The target is a four helix bundle protein from Rubinisphaera.

Target sequence: MRVIRLVSAMSDDMVSHVIKKQLLRSGTSVAANFREASRARSDAEFISKLGIVEQELDETLLWFELIVESKLIPHDRISELMKEADELLSIVVSAVIATKKRMK

Starting nanobody, numbered sequentially along the chain: EVQLVESGGGLVQPGGSLRLSCTTSTSISDIFVLGWYRQAPGKQRELVASIWSNGVTNYADSMKGRFTISRDNARNTVFLEMNNLTTEDTAVYYCNALRQGPGFSLETYWGQGTQVTVSS

Folding the sequences together gives this model.
Amino acid sequence: MRVIRLVSAMSDDMVSHVIKKQLLRSGTSVAANFREASRARSDAEFISKLGIVEQELDETLLWFELIVESKLIPHDRISELMKEADELLSIVVSAVIATKKRMK
Amino acid sequence: EVQLVESGGGLVQPGGSLRLSCTTSTSISDIFVLGWYRQAPGKQRELVASIWSNGVTNYADSMKGRFTISRDNARNTVFLEMNNLTTEDTAVYYCNALRQGPGFSLETYWGQGTQVTVSS
Repeated sequence: MRVIRLVSAMSDDMVSHVIKKQLLRSGTSVAANFREASRARSDAEFISKLGIVEQELDETLLWFELIVESKLIPHDRISELMKEADELLSIVVSAVIATKKRMK
Repeated sequence: EVQLVESGGGLVQPGGSLRLSCTTSTSISDIFVLGWYRQAPGKQRELVASIWSNGVTNYADSMKGRFTISRDNARNTVFLEMNNLTTEDTAVYYCNALRQGPGFSLETYWGQGTQVTVSS
């Protein structure tokens, strides 16, 4: 995920500062919990960590949508990041669904 | 930087089988999850299967039972065995990897893709 580079490109006004801080928080949380999920020792831990990843990805997508609607950065620059976030969300959702089916 | 190289695509008749390979430039155990995606002409790229570093595997519902994802850590390779192929499986198949990047970032990598064509 390239959230850090996008934030560096944003303007330095007060609204941009709030969005930058939230993107950094959600993006680092995604990466940290993704790592923990990849090392989970039980199905319950795996689902728990991926649940956090899913929530933080949804929040990251929300912040991307606010950036687009506020015209803070050209749409072309952010559309690739949004596509990557959607593809990552697909992996997470698929993994959670399949794991829940196995836990029966 | 991680490089992904796909191979094993080609032309096959309906009902046939293919085995795709994705070789990574780094240890596969250092990658959180590898996935196979496919993109048919005029369609969006869709997830086919994934394999996580803890051994968990997942499949899209339409591929379940026909496709098998596996890995060989010693060769840094992930495989996709595709059986009972139909013309609807015709697509470019891409390998994708996710790993931890610097500063707790998550890095994504894509291969160049390998063409699979199912045609009589």

The structures here were computed rather than measured, so every effect on binding is a prediction.

Scoring the first variant, serine 53 to glycine with threonine 108 to serine, suggested better binding. In CDR2, Ser53 had hydrogen-bonded to the backbone of target Ser38, which glycine only grazed. In CDR3, position 108 lost its faint contact with target Met1 and Glu84. These contacts did not explain the gain, but both edits were carried forward in the current lead.

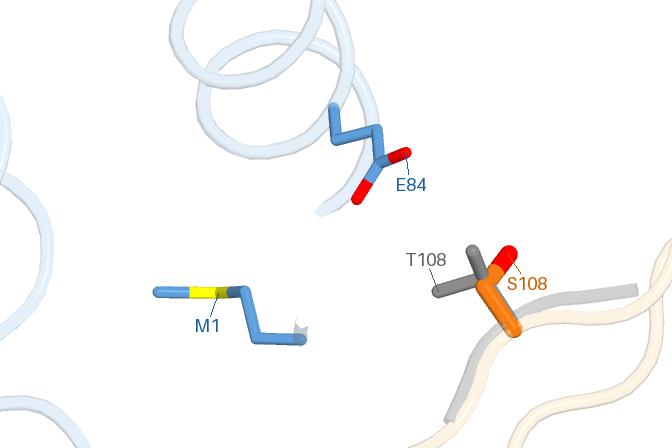
Threonine 108 to serine near target Met1 and Glu84, with the old side chain gray, the new one orange and target residues blue. Each close-up shows one of several predicted models, with close polar atoms joined by dashes; a bond that most other predictions lack is treated as absent in the text.

Next came asparagine 54 to tryptophan with leucine 106 to tyrosine. Predicted affinity fell far below the current lead's, and the binder could not be placed reliably. Asn54 had hydrogen-bonded to the backbone of target Ser38 and Ala40, while Leu106 had rested against target Ala31, Phe34 and Leu88. Either site may have lacked room for a large ring.

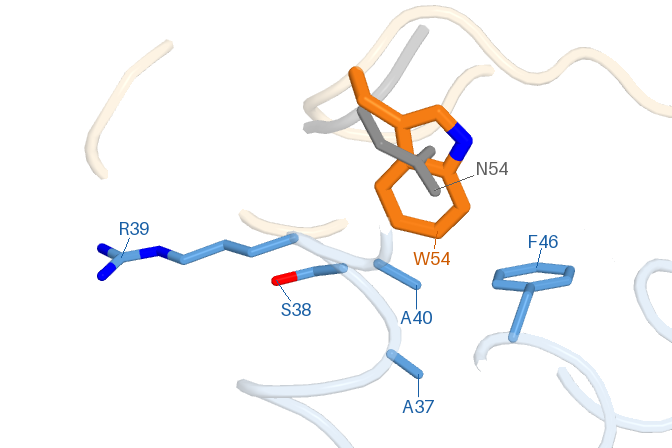
Asparagine 54 to tryptophan, with target Ala37 through Ala40 and Phe46.

The verdict on glycine 35 to aspartate, serine 105 to glycine and leucine 106 to glutamate was a large predicted loss, again without a trustworthy pose. Gly35 in CDR1 had lain near target Ile91, and Leu106 on a hydrophobic patch. Acids in such greasy surroundings would have to shed water with little in return, a plausible cause.

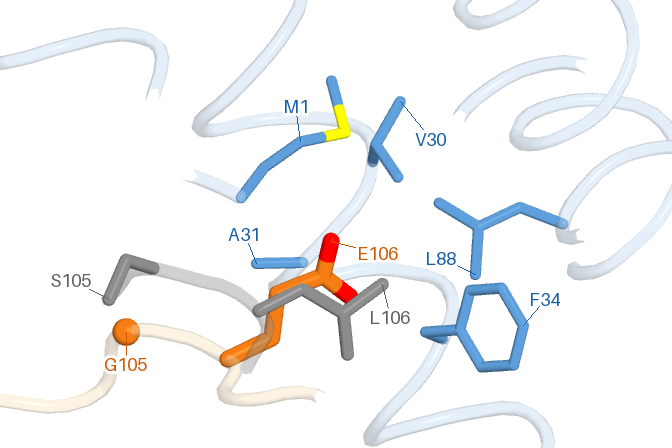
Leucine 106 to glutamate and serine 105 to glycine, laid onto the earlier design's pose, near target Met1, Ala31, Phe34 and Leu88.

Introduced together, asparagine 58 to glycine and glutamate 107 to leucine were neutral for predicted binding and were not kept. Glycine gave up most of Asn58's packing against target Ser94, Ala95 and Ala98, suggesting that this contact was dispensable. Either residue at 107 only brushed target Met1.

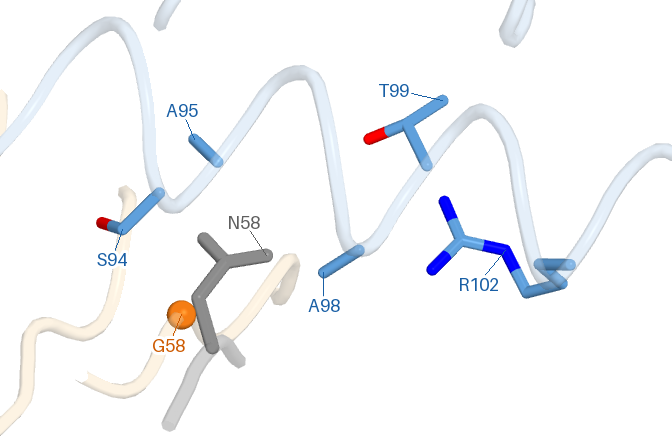
Asparagine 58 to glycine, with target Ser94, Ala95 and Ala98.

For phenylalanine 32 to aspartate, asparagine 54 to threonine and phenylalanine 104 to threonine, the predicted outcome was a large loss of affinity. Asp32 hydrogen-bonded to target Ser38 but lost the ring's contact with target Arg35, and put a charge beside target Phe34. Thr54 lost asparagine's hydrogen bonds to the target backbone. New contact between Thr104 and target Thr28 evidently did not compensate.

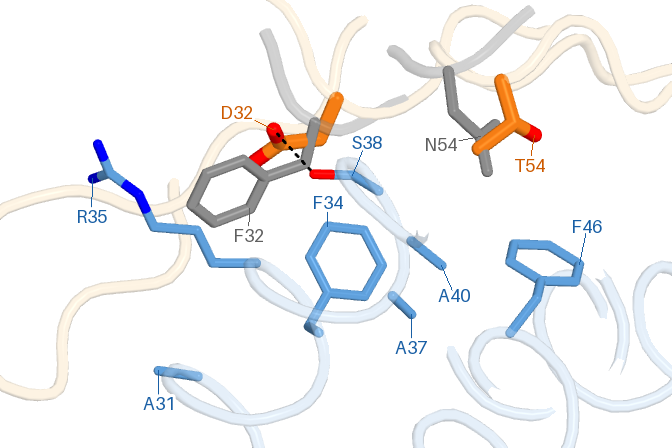
Phenylalanine 32 to aspartate and asparagine 54 to threonine, with target Phe34, Arg35, Ser38 and Ala40.

Modelling asparagine 54 to phenylalanine with serine 105 to threonine suggested far poorer binding. Phe54 lay against target Ser38, Arg39 and Ala40, and Thr105 against target Met1, but the hydrogen bonds at 54 disappeared. Packing seemed a poor substitute where the target's helix ended and exposed its polar backbone.

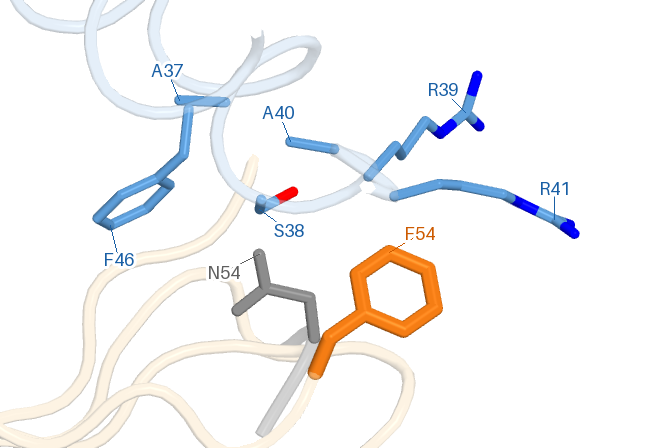
Asparagine 54 to phenylalanine, with target Ser38, Arg39 and Ala40.

Another variant combined valine 56 to arginine, leucine 98 to valine and phenylalanine 104 to glycine. Predicted affinity rose, and all three edits entered the current lead. Arg56 kept valine's contact with target Phe46 while adding a salt bridge to target Asp43 and a hydrogen bond to the backbone of target Ala40. Its long stem and charged tip suited this mixed surface, though its share of the gain was not isolated. Val98 still met target Phe34 and Leu88, and the discarded Phe104 ring had made little contact.

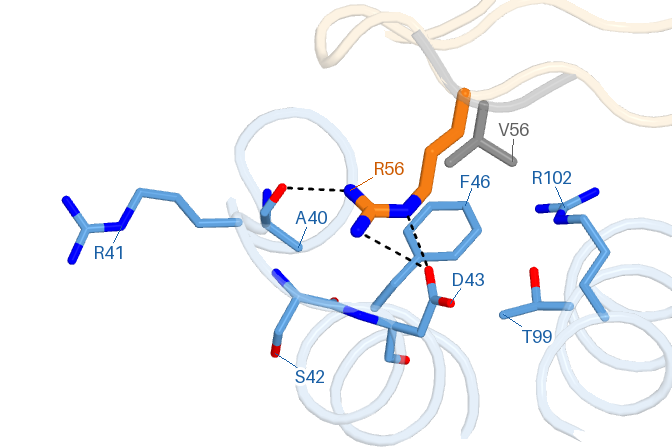
Valine 56 to arginine, with target Ala40, Asp43 and Phe46.

Glycine 104 to asparagine, glutamate 107 to threonine and serine 108 to threonine were judged inconsequential for predicted binding. Asn104 only skimmed the target, and Thr107 lost glutamate's faint contacts. Thr108, like serine, hydrogen-bonded to target Glu84, and also reached target Leu88. The current lead stayed.

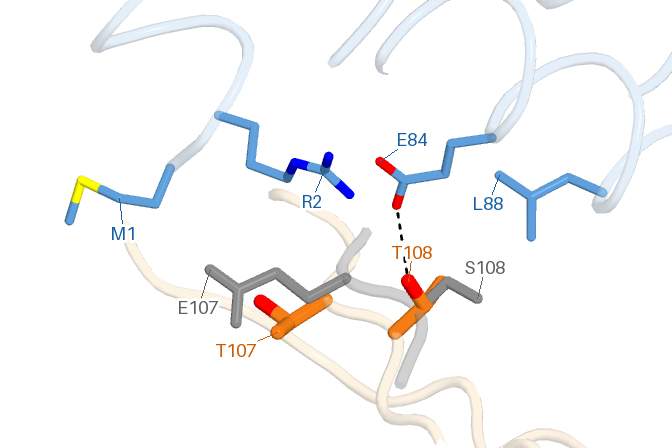
Serine 108 to threonine and glutamate 107 to threonine, with target Met1, Arg2, Glu84 and Leu88.

Made together, phenylalanine 32 to leucine and leucine 106 to lysine were a setback for predicted binding. Leu32 retained the ring's contacts with target Phe34, Arg35 and Ser38. Lys106, however, left target Val30, Ala31 and Phe34 and lost a backbone hydrogen bond to target Met1, making it the likelier cause.

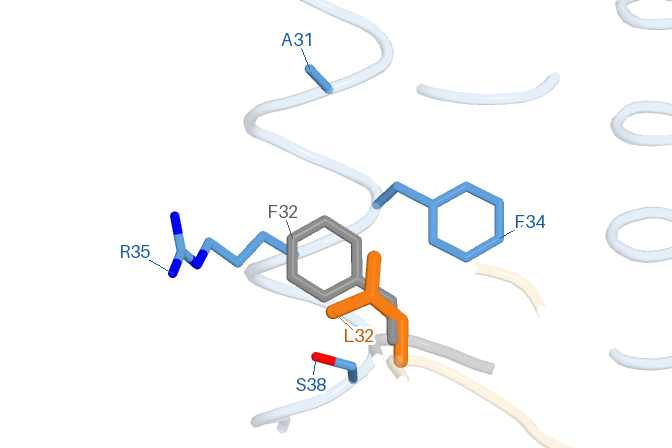
Phenylalanine 32 to leucine, with target Phe34, Arg35 and Ser38.

For arginine 56 to valine, valine 98 to leucine and serine 108 to aspartate, the prediction was a steep drop in affinity. Val56 held only target Phe46, losing the salt bridge and hydrogen bond, while Leu98 kept valine's partners. Asp108 lost contact with target Glu84, perhaps because the acids repelled each other.

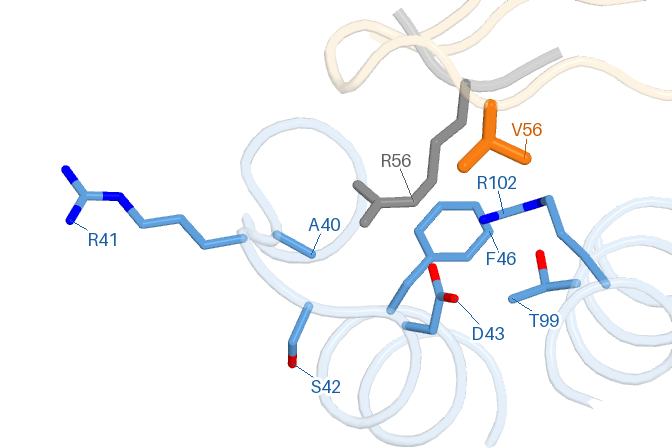
Arginine 56 to valine, with target Ala40, Asp43 and Phe46.

Scoring glycine 53 to lysine, asparagine 58 to arginine and glycine 103 to proline suggested far weaker binding. Arg58 gained a salt bridge to target Asp43 and a hydrogen bond to target Thr99, but came close to target Arg102. Lys53 likewise approached target Arg39, while Pro103 stayed peripheral. Repulsion may have outweighed the new bonds, and binder Val33, Leu47 and Ser50 also lost contact with target Ile91.

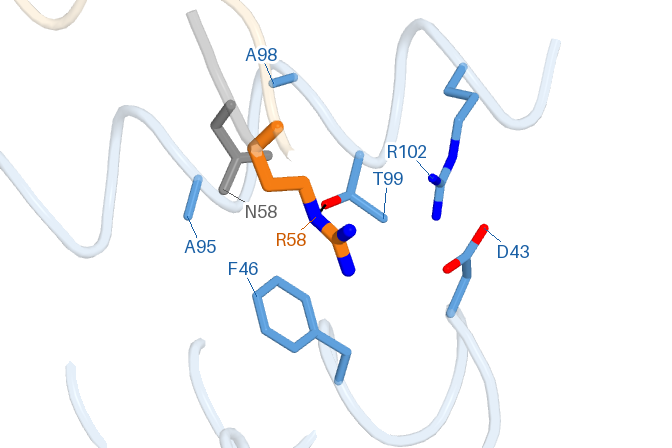
Asparagine 58 to arginine, with target Asp43, Thr99 and Arg102.

Then came glutamine 100 to isoleucine with glycine 103 to methionine, which neither raised nor lowered predicted affinity. Gln100 had only brushed target Ala31 and Arg35, so little was lost. Met103 settled against target Ile4 without apparent benefit, and neither edit was kept.

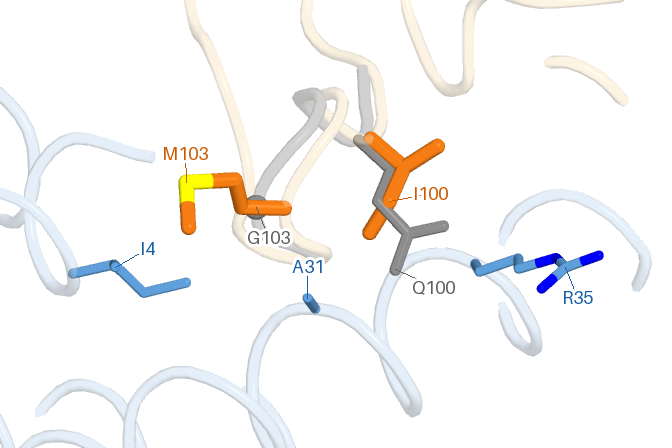
Glutamine 100 to isoleucine and glycine 103 to methionine, with target Ile4, Ala31 and Arg35.

The verdict on asparagine 54 to serine with glutamate 107 to aspartate was no real change in predicted binding, so the current lead remained. Ser54 lost the hydrogen bonds to target Ala37 and Ala40 but preserved the backbone pairing with target Ser38. That pairing, absent with threonine and phenylalanine, may have been what mattered. Asp107 made no lasting contact.

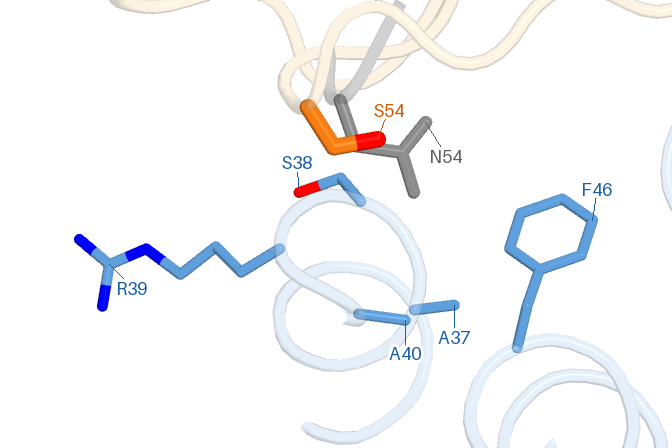
Asparagine 54 to serine, with target Ala37, Ser38, Arg39 and Ala40.

Introduced into the current lead, valine 98 to leucine and glycine 103 to valine set predicted binding back. Leu98 met the same target Phe34 and Leu88, and Val103 reached target Met1. However, binder Leu106 lost target Val30, and binder Ser108 lost target Glu84. The extra bulk may have shifted CDR3.

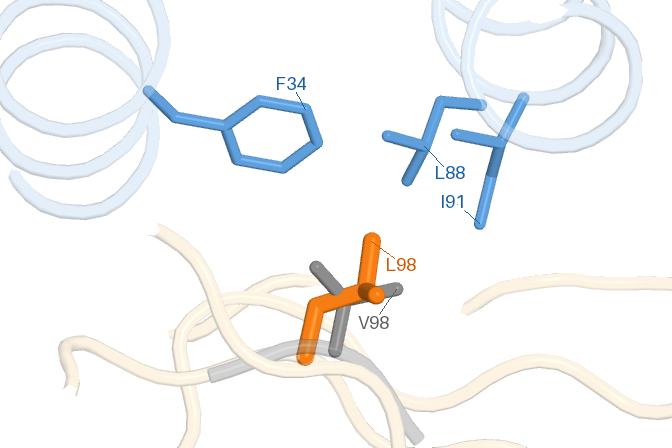
Valine 98 to leucine, with target Phe34, Leu88 and Ile91.

For valine 33 to isoleucine with glycine 103 to isoleucine, the predicted outcome was a loss of affinity. Val33 had spanned target Phe34 and Ile91, whereas Ile33 held only Phe34, hinting at a close fit for valine. Ile103 leaned on target Ile4, but the salt bridge from binder Asp61 to target Lys101 was lost.

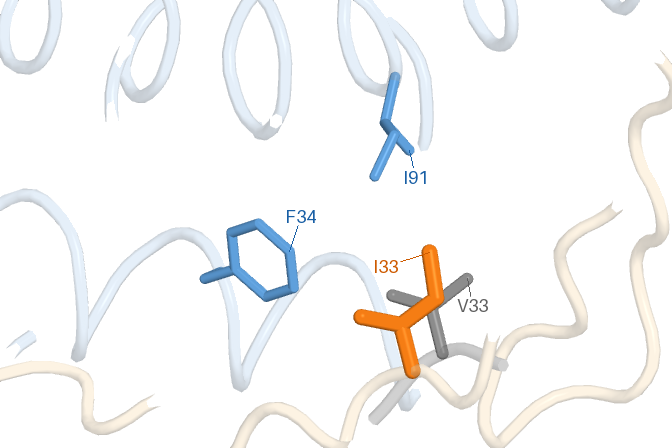
Valine 33 to isoleucine, with target Phe34 and Ile91.

Modelling phenylalanine 32 to leucine with glycine 103 to aspartate suggested better binding, and both edits joined the current lead. Leu32 kept the ring's partners, and its backbone hydrogen-bonded to target Ser38, as did that of binder Gly53. Asp103 rested on target Ile4, and binder Glu107 formed a salt bridge with target Arg2. Neither edit could be credited alone, but the result supported blaming Lys106 for the earlier loss with Leu32.

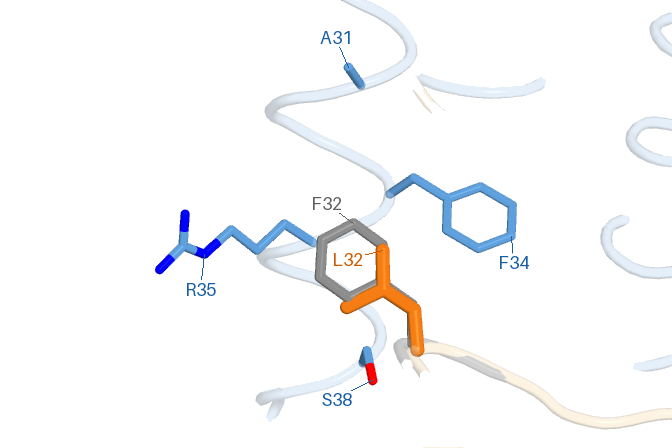
Phenylalanine 32 to leucine, with target Ala31, Phe34, Arg35 and Ser38.

With tryptophan 52 to isoleucine and serine 108 to arginine, predicted affinity was sharply lowered. Trp52 had spread across target Phe34, Ser38, Phe46, Leu50 and Ala95, of which isoleucine reached only Ser38 and Phe46. The new hydrogen bonds to target Ser38 also vanished. A salt bridge from Arg108 to target Glu87 apparently could not make up for the missing ring.

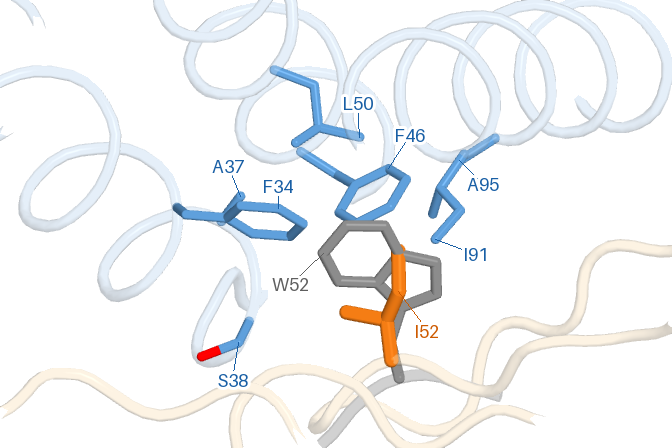
Tryptophan 52 to isoleucine, with target Phe34, Ser38, Phe46, Leu50 and Ala95.

Arginine 56 to tyrosine, leucine 106 to serine and tyrosine 109 to leucine were judged detrimental to predicted binding. Tyr56 kept target Phe46 but traded the salt bridge with target Asp43 for hydrogen bonds. Ser106 retained its backbone bond to target Met1 yet lost target Ala31 and Phe34. Position 109 had been marginal, so the other two edits were likelier causes.

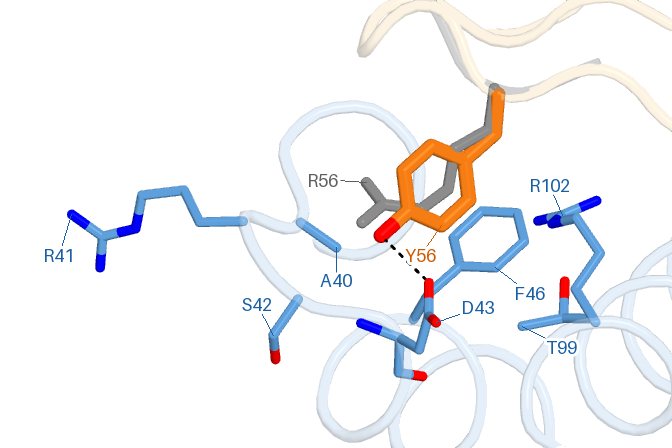
Arginine 56 to tyrosine, with target Ala40, Asp43 and Phe46.

The best design overall therefore carried Leu32, Gly53, Arg56, Val98, Asp103, Gly104 and Ser108. It was predicted to bind far better than the starting nanobody, with a confidently modelled interface.

Final sequence: EVQLVESGGGLVQPGGSLRLSCTTSTSISDILVLGWYRQAPGKQRELVASIWGNGRTNYADSMKGRFTISRDNARNTVFLEMNNLTTEDTAVYYCNAVRQGPDGSLESYWGQGTQVTVSS

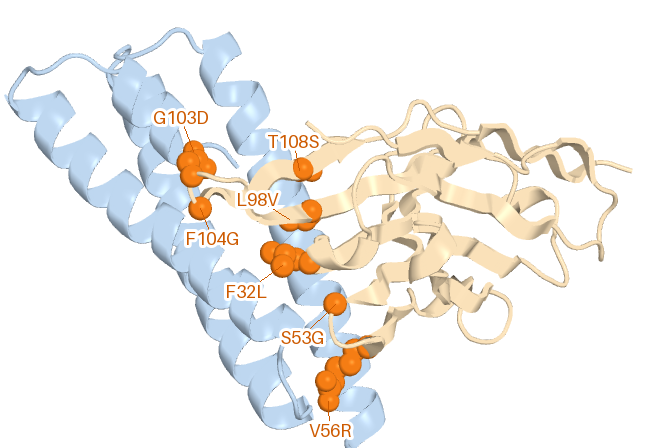
The final complex, with the target pale blue, the binder pale orange and side chains that differ from the start as orange spheres.

Although the edits always came in groups, the predictions favor hydrophobic cover around target Phe34, Phe46, Leu88 and Ile91. On the binder, that means a broad tryptophan at 52, compact valines at 33 and 98, leucine at 106, and leucine or phenylalanine at 32. Near target Ser38, they favor glycine at binder position 53 and a small polar residue at 54, asparagine or serine, that preserves the backbone pairing. Arginine at 56 suits target Asp43 and Phe46 together, and serine or threonine at 108 suits target Glu84. Binder positions 100, 104 and 107 appear more forgiving.

The predictions argue against rings or threonine at binder position 54, a smaller side chain at 52, and polar or charged residues at 106. They also disfavor charges on the hydrophobic face, an acid beside target Glu84, and added positive charge near target Arg39 and Arg102.